Designing a minibinder for a RelE/ParE family toxin

A phenylalanine from near the target's N terminus stands out in a binding site otherwise built from much later parts of the chain: hydrophobic strands, a loop, and a C-terminal helix and tail. The target is a type II toxin-antitoxin system RelE/ParE family toxin from Chryseobacterium.

Target sequence: MAKRLKWTEFSKSQRKDILEYWNTRNKSKEYSRKLNELFDKIALMILEYPEIGLKISGSECRGRLIRDYYIIYINSEKSIEILSIFDTRQNPEKLEKILGL

The starting design is a helical minibinder of 63 residues: MSIKEFLKKYDPKTAKKWVRVLKRVQKKLGLTEEEFQKLLEKQNDPKEFIAFIVAAVALLKRQ

Binder helix 4 lies across the target's strands and reaches its phenylalanine, F10, while binder helix 2 meets the target's C-terminal stretch. All complexes here are computed models, and the outcomes drawn from them are predictions, not measurements. Each design adds substitutions to the parent, meaning the best binder so far, and is compared with it.

1. What does A51K/A58I do to the starting design? The pair is predicted to be deleterious and is dropped. In the parent, binder A51 touches target Y70, and binder A58 sits against target F10 and L83. The variant cannot be placed reliably, so its contacts are unknown. A buried charge or a crowding branched side chain could be responsible, but the effects cannot be separated.

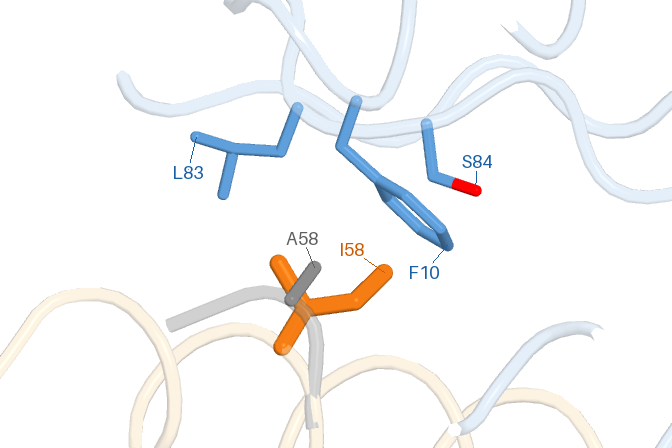
A58I beside target F10, L83 and S84, with the old side chain gray, the new one orange and target residues blue. The close-ups each come from a single predicted structure, whose polar contacts are dashed; the text follows the consensus of the predictions, so the two can differ.

2. How does R62Q fare? This design is predicted to bind worse, so arginine stays. At the end of helix 4, binder R62 forms a salt bridge with target E81 and lies against target L83. The variant has no dependable pose, but glutamine is shorter and uncharged, making loss of the ion pair a plausible cause.

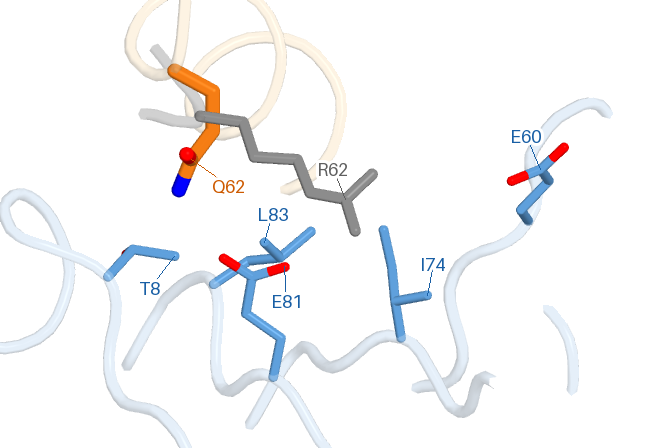
R62Q with target E60, E81 and L83 among its neighbours.

3. What happens with I50R? The substitution is predicted to be neutral and is not kept. In helix 4, binder I50 rests on target F86, whereas the arginine donates a hydrogen bond to the backbone of target Q90. Binder V54 also gains contact with target L99. These gains may roughly repay the lost hydrophobic contact.

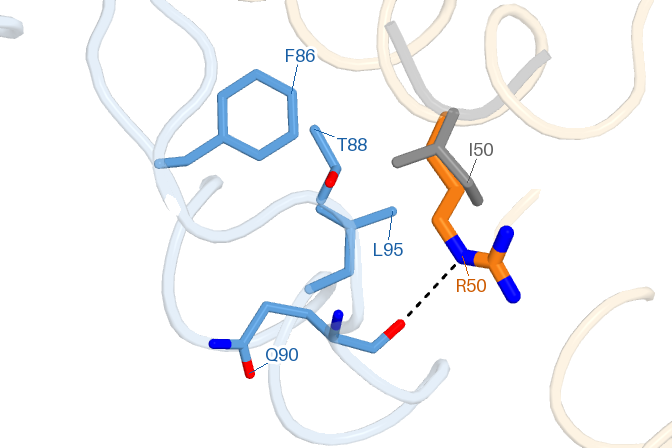
I50R near target F86, T88, Q90 and L95.

4. How does the interface respond to A58Y/L59Y? The modelled interface deteriorates, and the parent stands. Binder A58 fits against target F10 and L83, and binder L59 against target E60, C61 and L83. Two aromatic rings may be too bulky for this stretch of helix 4, although the variant's placement is uncertain and neither can be blamed alone.

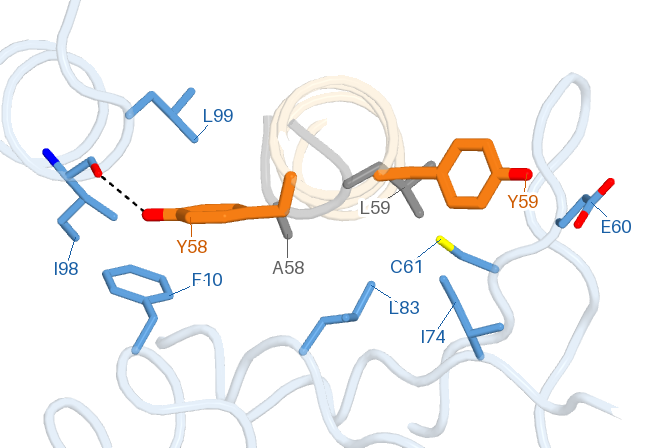
A58Y/L59Y among target residues including F10, E60, C61 and L83.

5. What comes of I53T/K61E? The pair is predicted to be beneficial, and this design becomes the parent. Binder position 53 makes no lasting target contact with either side chain. Binder K61 touches target F10 and L99 and hydrogen-bonds to the latter's backbone, while the glutamate lies against target F10 and I98.

Helix 2 adjusts too. Binder R20 takes over from R24 in a salt bridge to target E96, binder K17 reaches that same glutamate, and binder R24 bonds to the backbone of target L99. Binder T14 and W18 lose contact with target P92 and N91, respectively. The gain may come from this rearrangement, but cannot be assigned to either substitution.

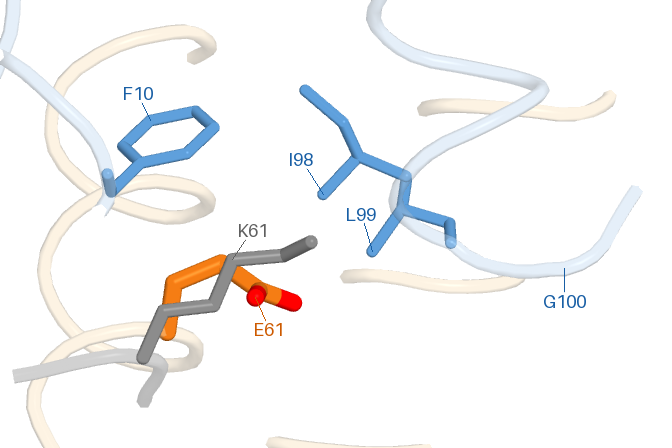
K61E beside target F10, I98, L99 and G100.

6. What is the effect of V21R? It is predicted to be strongly deleterious, and valine is retained. Binder V21, in helix 2, nestles against target L95, E96 and L99. The variant finds no convincing bound arrangement. Despite the nearby glutamate, a long, charged side chain probably suits the space beside these leucines poorly.

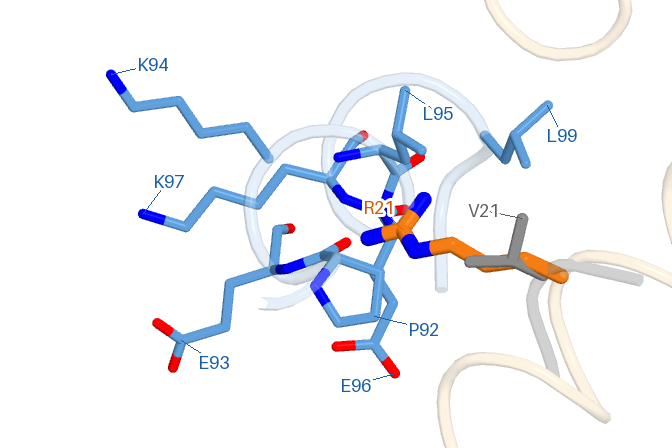
V21R laid onto the parent's pose, near target P92, L95, E96 and L99.

7. How does I50V/V57L compare with the parent? It is predicted to bind far worse and is discarded. Binder I50 covers target F86, and binder V57 meets target F10, L95 and L99. Both substitutions preserve hydrophobicity, yet no reliable pose emerges. Shape may therefore matter, through shortening at position 50, added bulk and altered branching at 57, or both.

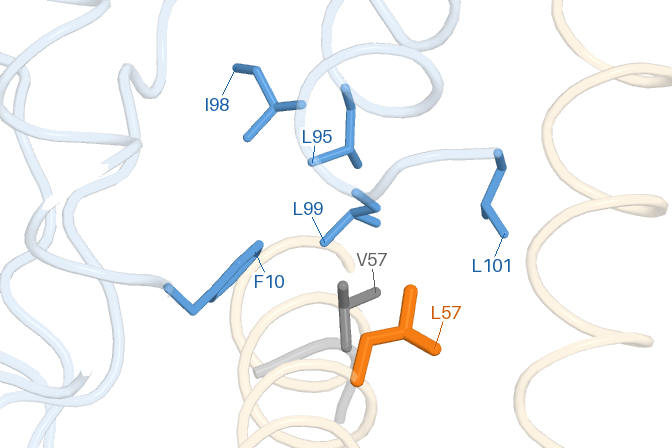
V57L with target F10, L95, I98, L99 and L101.

8. What follows from A51G/V54I? The modelled interface deteriorates, so neither substitution is kept. In the parent, binder A51 touches target Y70 and binder V54 touches target F86; the variant's contacts are unresolved. Glycine removes a methyl group and tends to destabilize helices, while isoleucine adds bulk against the target. Either could contribute.

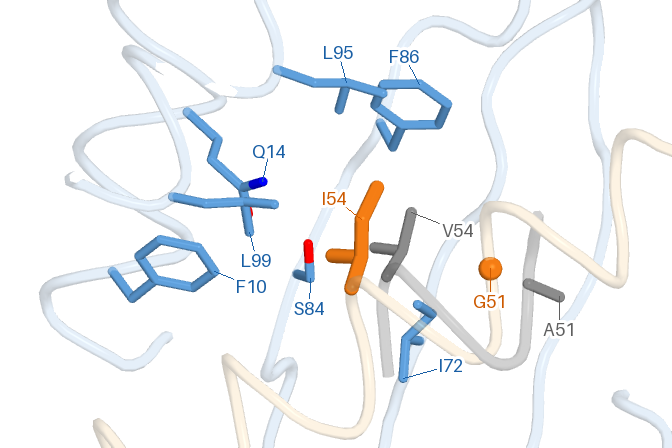
A51G/V54I with nearby target residues including I72, F86 and L95.

9. Where does F52M/V57M leave the design? Predicted binding is much worse, and the parent is unchanged. Binder F52 lies on the target loop at I56 and G58, and binder V57 against target F10, L95 and L99. The variant cannot be positioned with confidence. Flexible methionines may be poor replacements for a flat ring and a compact branch, though their separate costs are unknown.

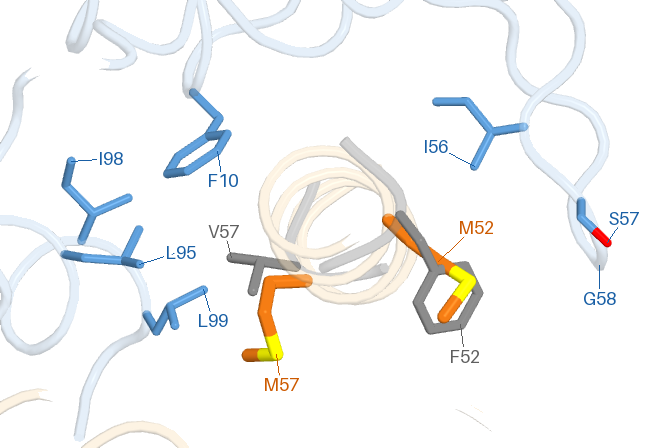
F52M/V57M near target F10, I56, G58, L95 and L99.

10. What does S2T/A51L change? The modelled interface improves greatly, and both substitutions pass into the new parent. Binder position 2, in a loop, has no persistent target contact before or after. Where binder A51 reaches only target Y70, leucine spans target I56, Y70 and I72. Filling this hydrophobic patch, which lysine and glycine are ill suited to do, is the likely explanation, although A51L is not tested alone.

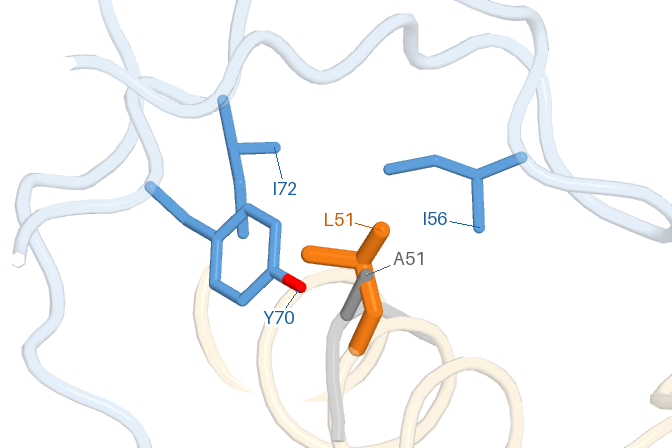
A51L beside target I56, Y70 and I72.

11. How does the new parent take R20F? The substitution is predicted to be highly deleterious and is rejected. Binder R20 forms a salt bridge with target E96, which phenylalanine only grazes. Binder R24 picks up that bridge and moves its backbone hydrogen bond from target L99 to L101, and binder W18 regains target N91. Meanwhile, binder K17 loses target E96 and binder V21 loses target L99. The arginine at position 20 thus seems to help seat helix 2.

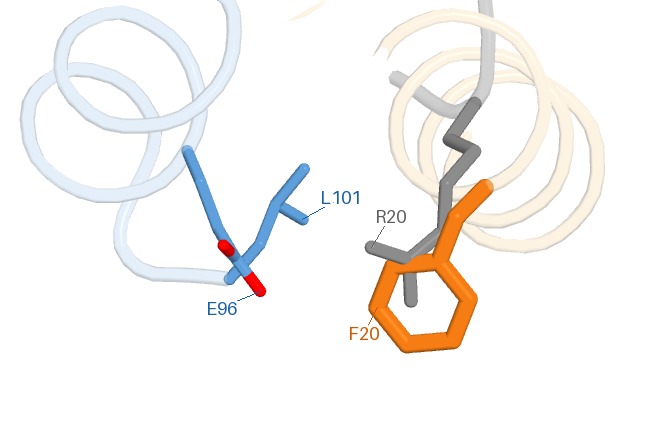
R20F with target E96 and L101.

12. What results from V21I/A56S? Predicted binding is about the same, so the parent stays. Binder V21 contacts target E96 and L99, and isoleucine extends this to target P92 and L95. Binder position 56 has no consistent target contact either way. Elsewhere, binder F52 gains target S59 and binder A55 loses target I56. Position 21 appears to tolerate a slightly larger hydrophobic residue, with no net benefit in this pairing.

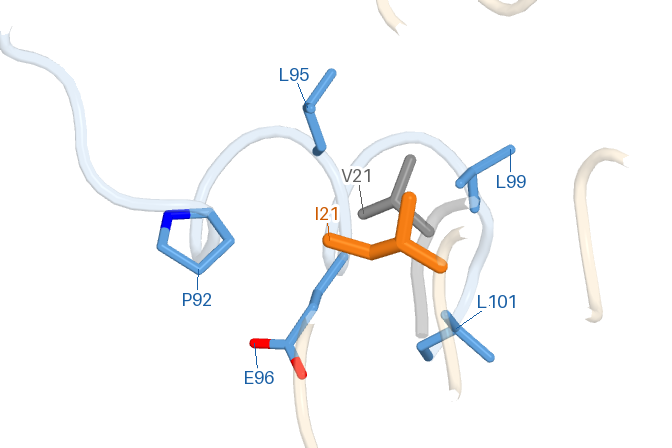
V21I among target P92, L95, E96, L99 and L101.

13. How does E61M turn out? The design is predicted to bind better and becomes the parent. Like the glutamate, methionine touches target F10 and I98, and binder R62 now also rests against target E81. Since the partners of position 61 are unchanged, the benefit probably comes from chemistry: an uncharged, nonpolar side chain suits these neighbours better than a carboxylate does.

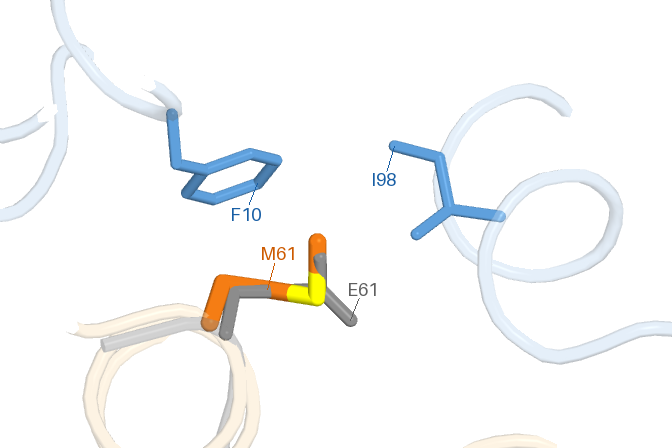
E61M beside target F10 and I98.

14. What about K27E? It is predicted to be beneficial and is carried forward. This helix 2 position has no stable target contact in either form, and binder R62 loses its newly gained packing against target E81, so the contacts do not explain the result. One possibility is that glutamate steadies a helix rich in positive charge.

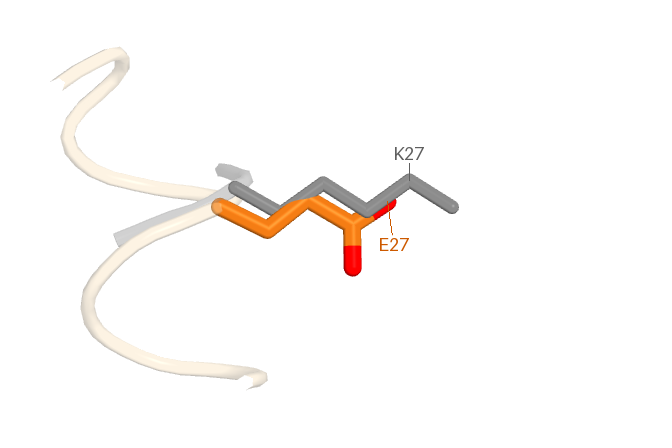
K27E, with no target residue close enough to be drawn.

15. What does V57I bring? The substitution is predicted to be neutral, and valine remains. Both side chains contact target L95 and L99. Isoleucine keeps valine's branch next to the backbone, which may be why it is tolerated. Leucine and methionine lack that branch, but each was paired with another substitution, so the comparison is only suggestive.

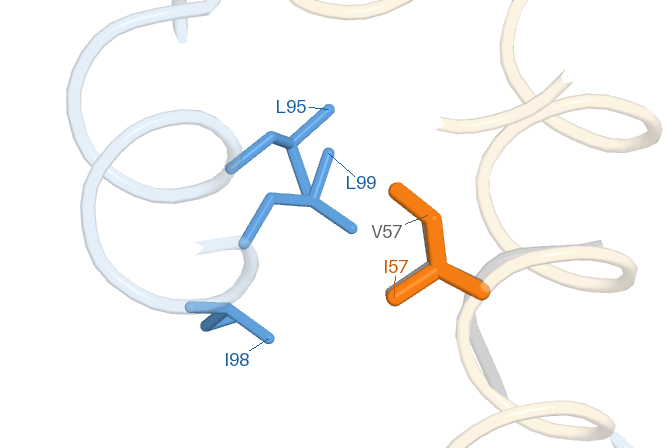
V57I near target L95, I98 and L99.

16. How does K17N affect the complex? The modelled interface deteriorates, and lysine is kept. In helix 2, binder K17 runs along target P92, E93 and E96 and forms a salt bridge with that E93. Asparagine retains only target P92 and E96, and binder A55 also loses target I72. The missing ion pair is a likely cause.

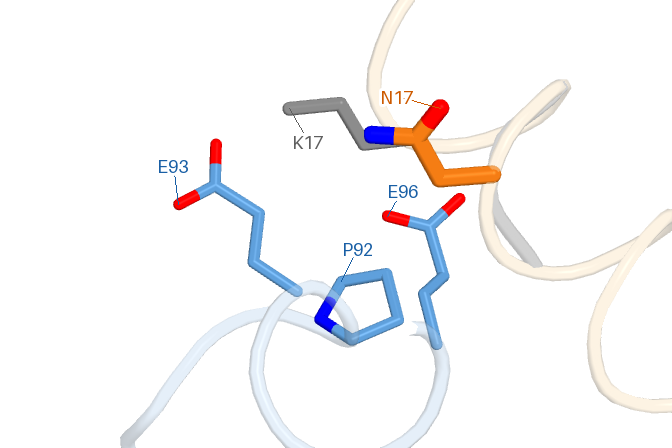
K17N with target P92, E93 and E96.

17. What is the outcome of V54L/A58Y? This design is predicted to bind far worse and is set aside. Binder V54 sits among target I72, F86 and L95, and binder A58 against target L83. No trustworthy pose is available for the variant. Crowding would fit the other designs that enlarge either position, though none isolates the effect.

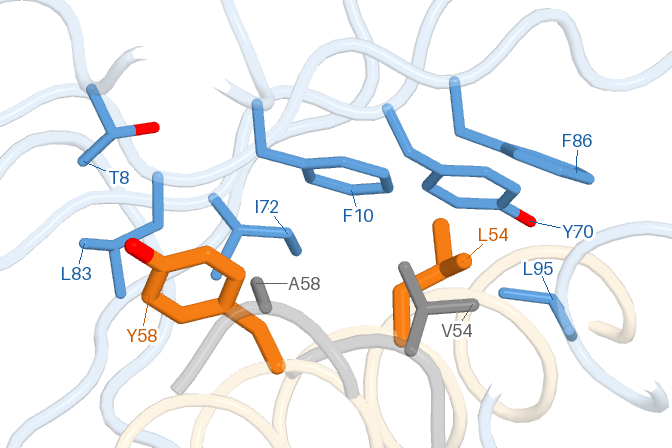
V54L/A58Y among target residues including F10, I72, L83, F86 and L95.

18. How does K17R perform? It is predicted to be deleterious, so the parent keeps its lysine. Arginine still touches target P92 and E96, but its salt bridge goes to target E96 instead of E93, and binder A55 again loses target I72. Both replacements for this lysine give up target E93, suggesting that the particular pairing matters more than positive charge alone.

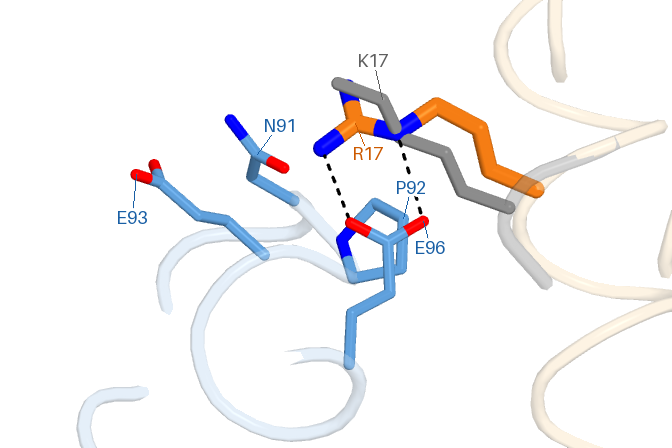
K17R near target N91, P92, E93 and E96.

The best design overall is design 14, which differs from the start by S2T/K27E/A51L/I53T/K61M. It is predicted to bind far better than the starting design, and its interface is modelled with confidence.

Final sequence: MTIKEFLKKYDPKTAKKWVRVLKRVQEKLGLTEEEFQKLLEKQNDPKEFILFTVAAVALLMRQ

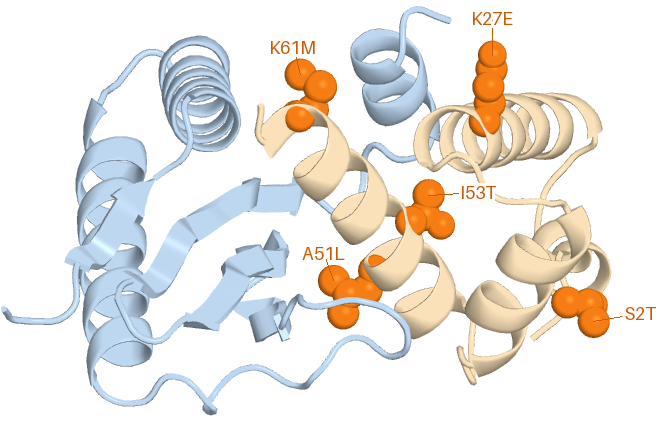
The whole final complex, with the target pale blue, the binder pale orange and side chains that differ from the start as orange spheres.

What does this target want from a binder? The predictions favor a closely fitted hydrophobic face on helix 4. Binder L51 covers target I56, Y70 and I72, and binder M61 meets target F10 and I98, while binder F52 and L59 lie along the target loop. Compact residues appear to suit the middle of this face: valine at 54, valine or isoleucine at 57, and alanine at 58. On binder helix 2, position 21 suits valine or isoleucine against target L95 and L99.

Around this core, the predictions favor specific salt bridges: binder K17 with target E93, binder R20 with target E96, and binder R62 with target E60 and E81. They also prefer glutamate to lysine at binder position 27, away from the target. They argue against removing or redirecting those bridges, against arginine at 21 and against charge at 61. Less certainly, because the evidence comes from paired substitutions, they disfavor lysine or glycine at 51, leucine or methionine at 57, and extra bulk at 54 or 58.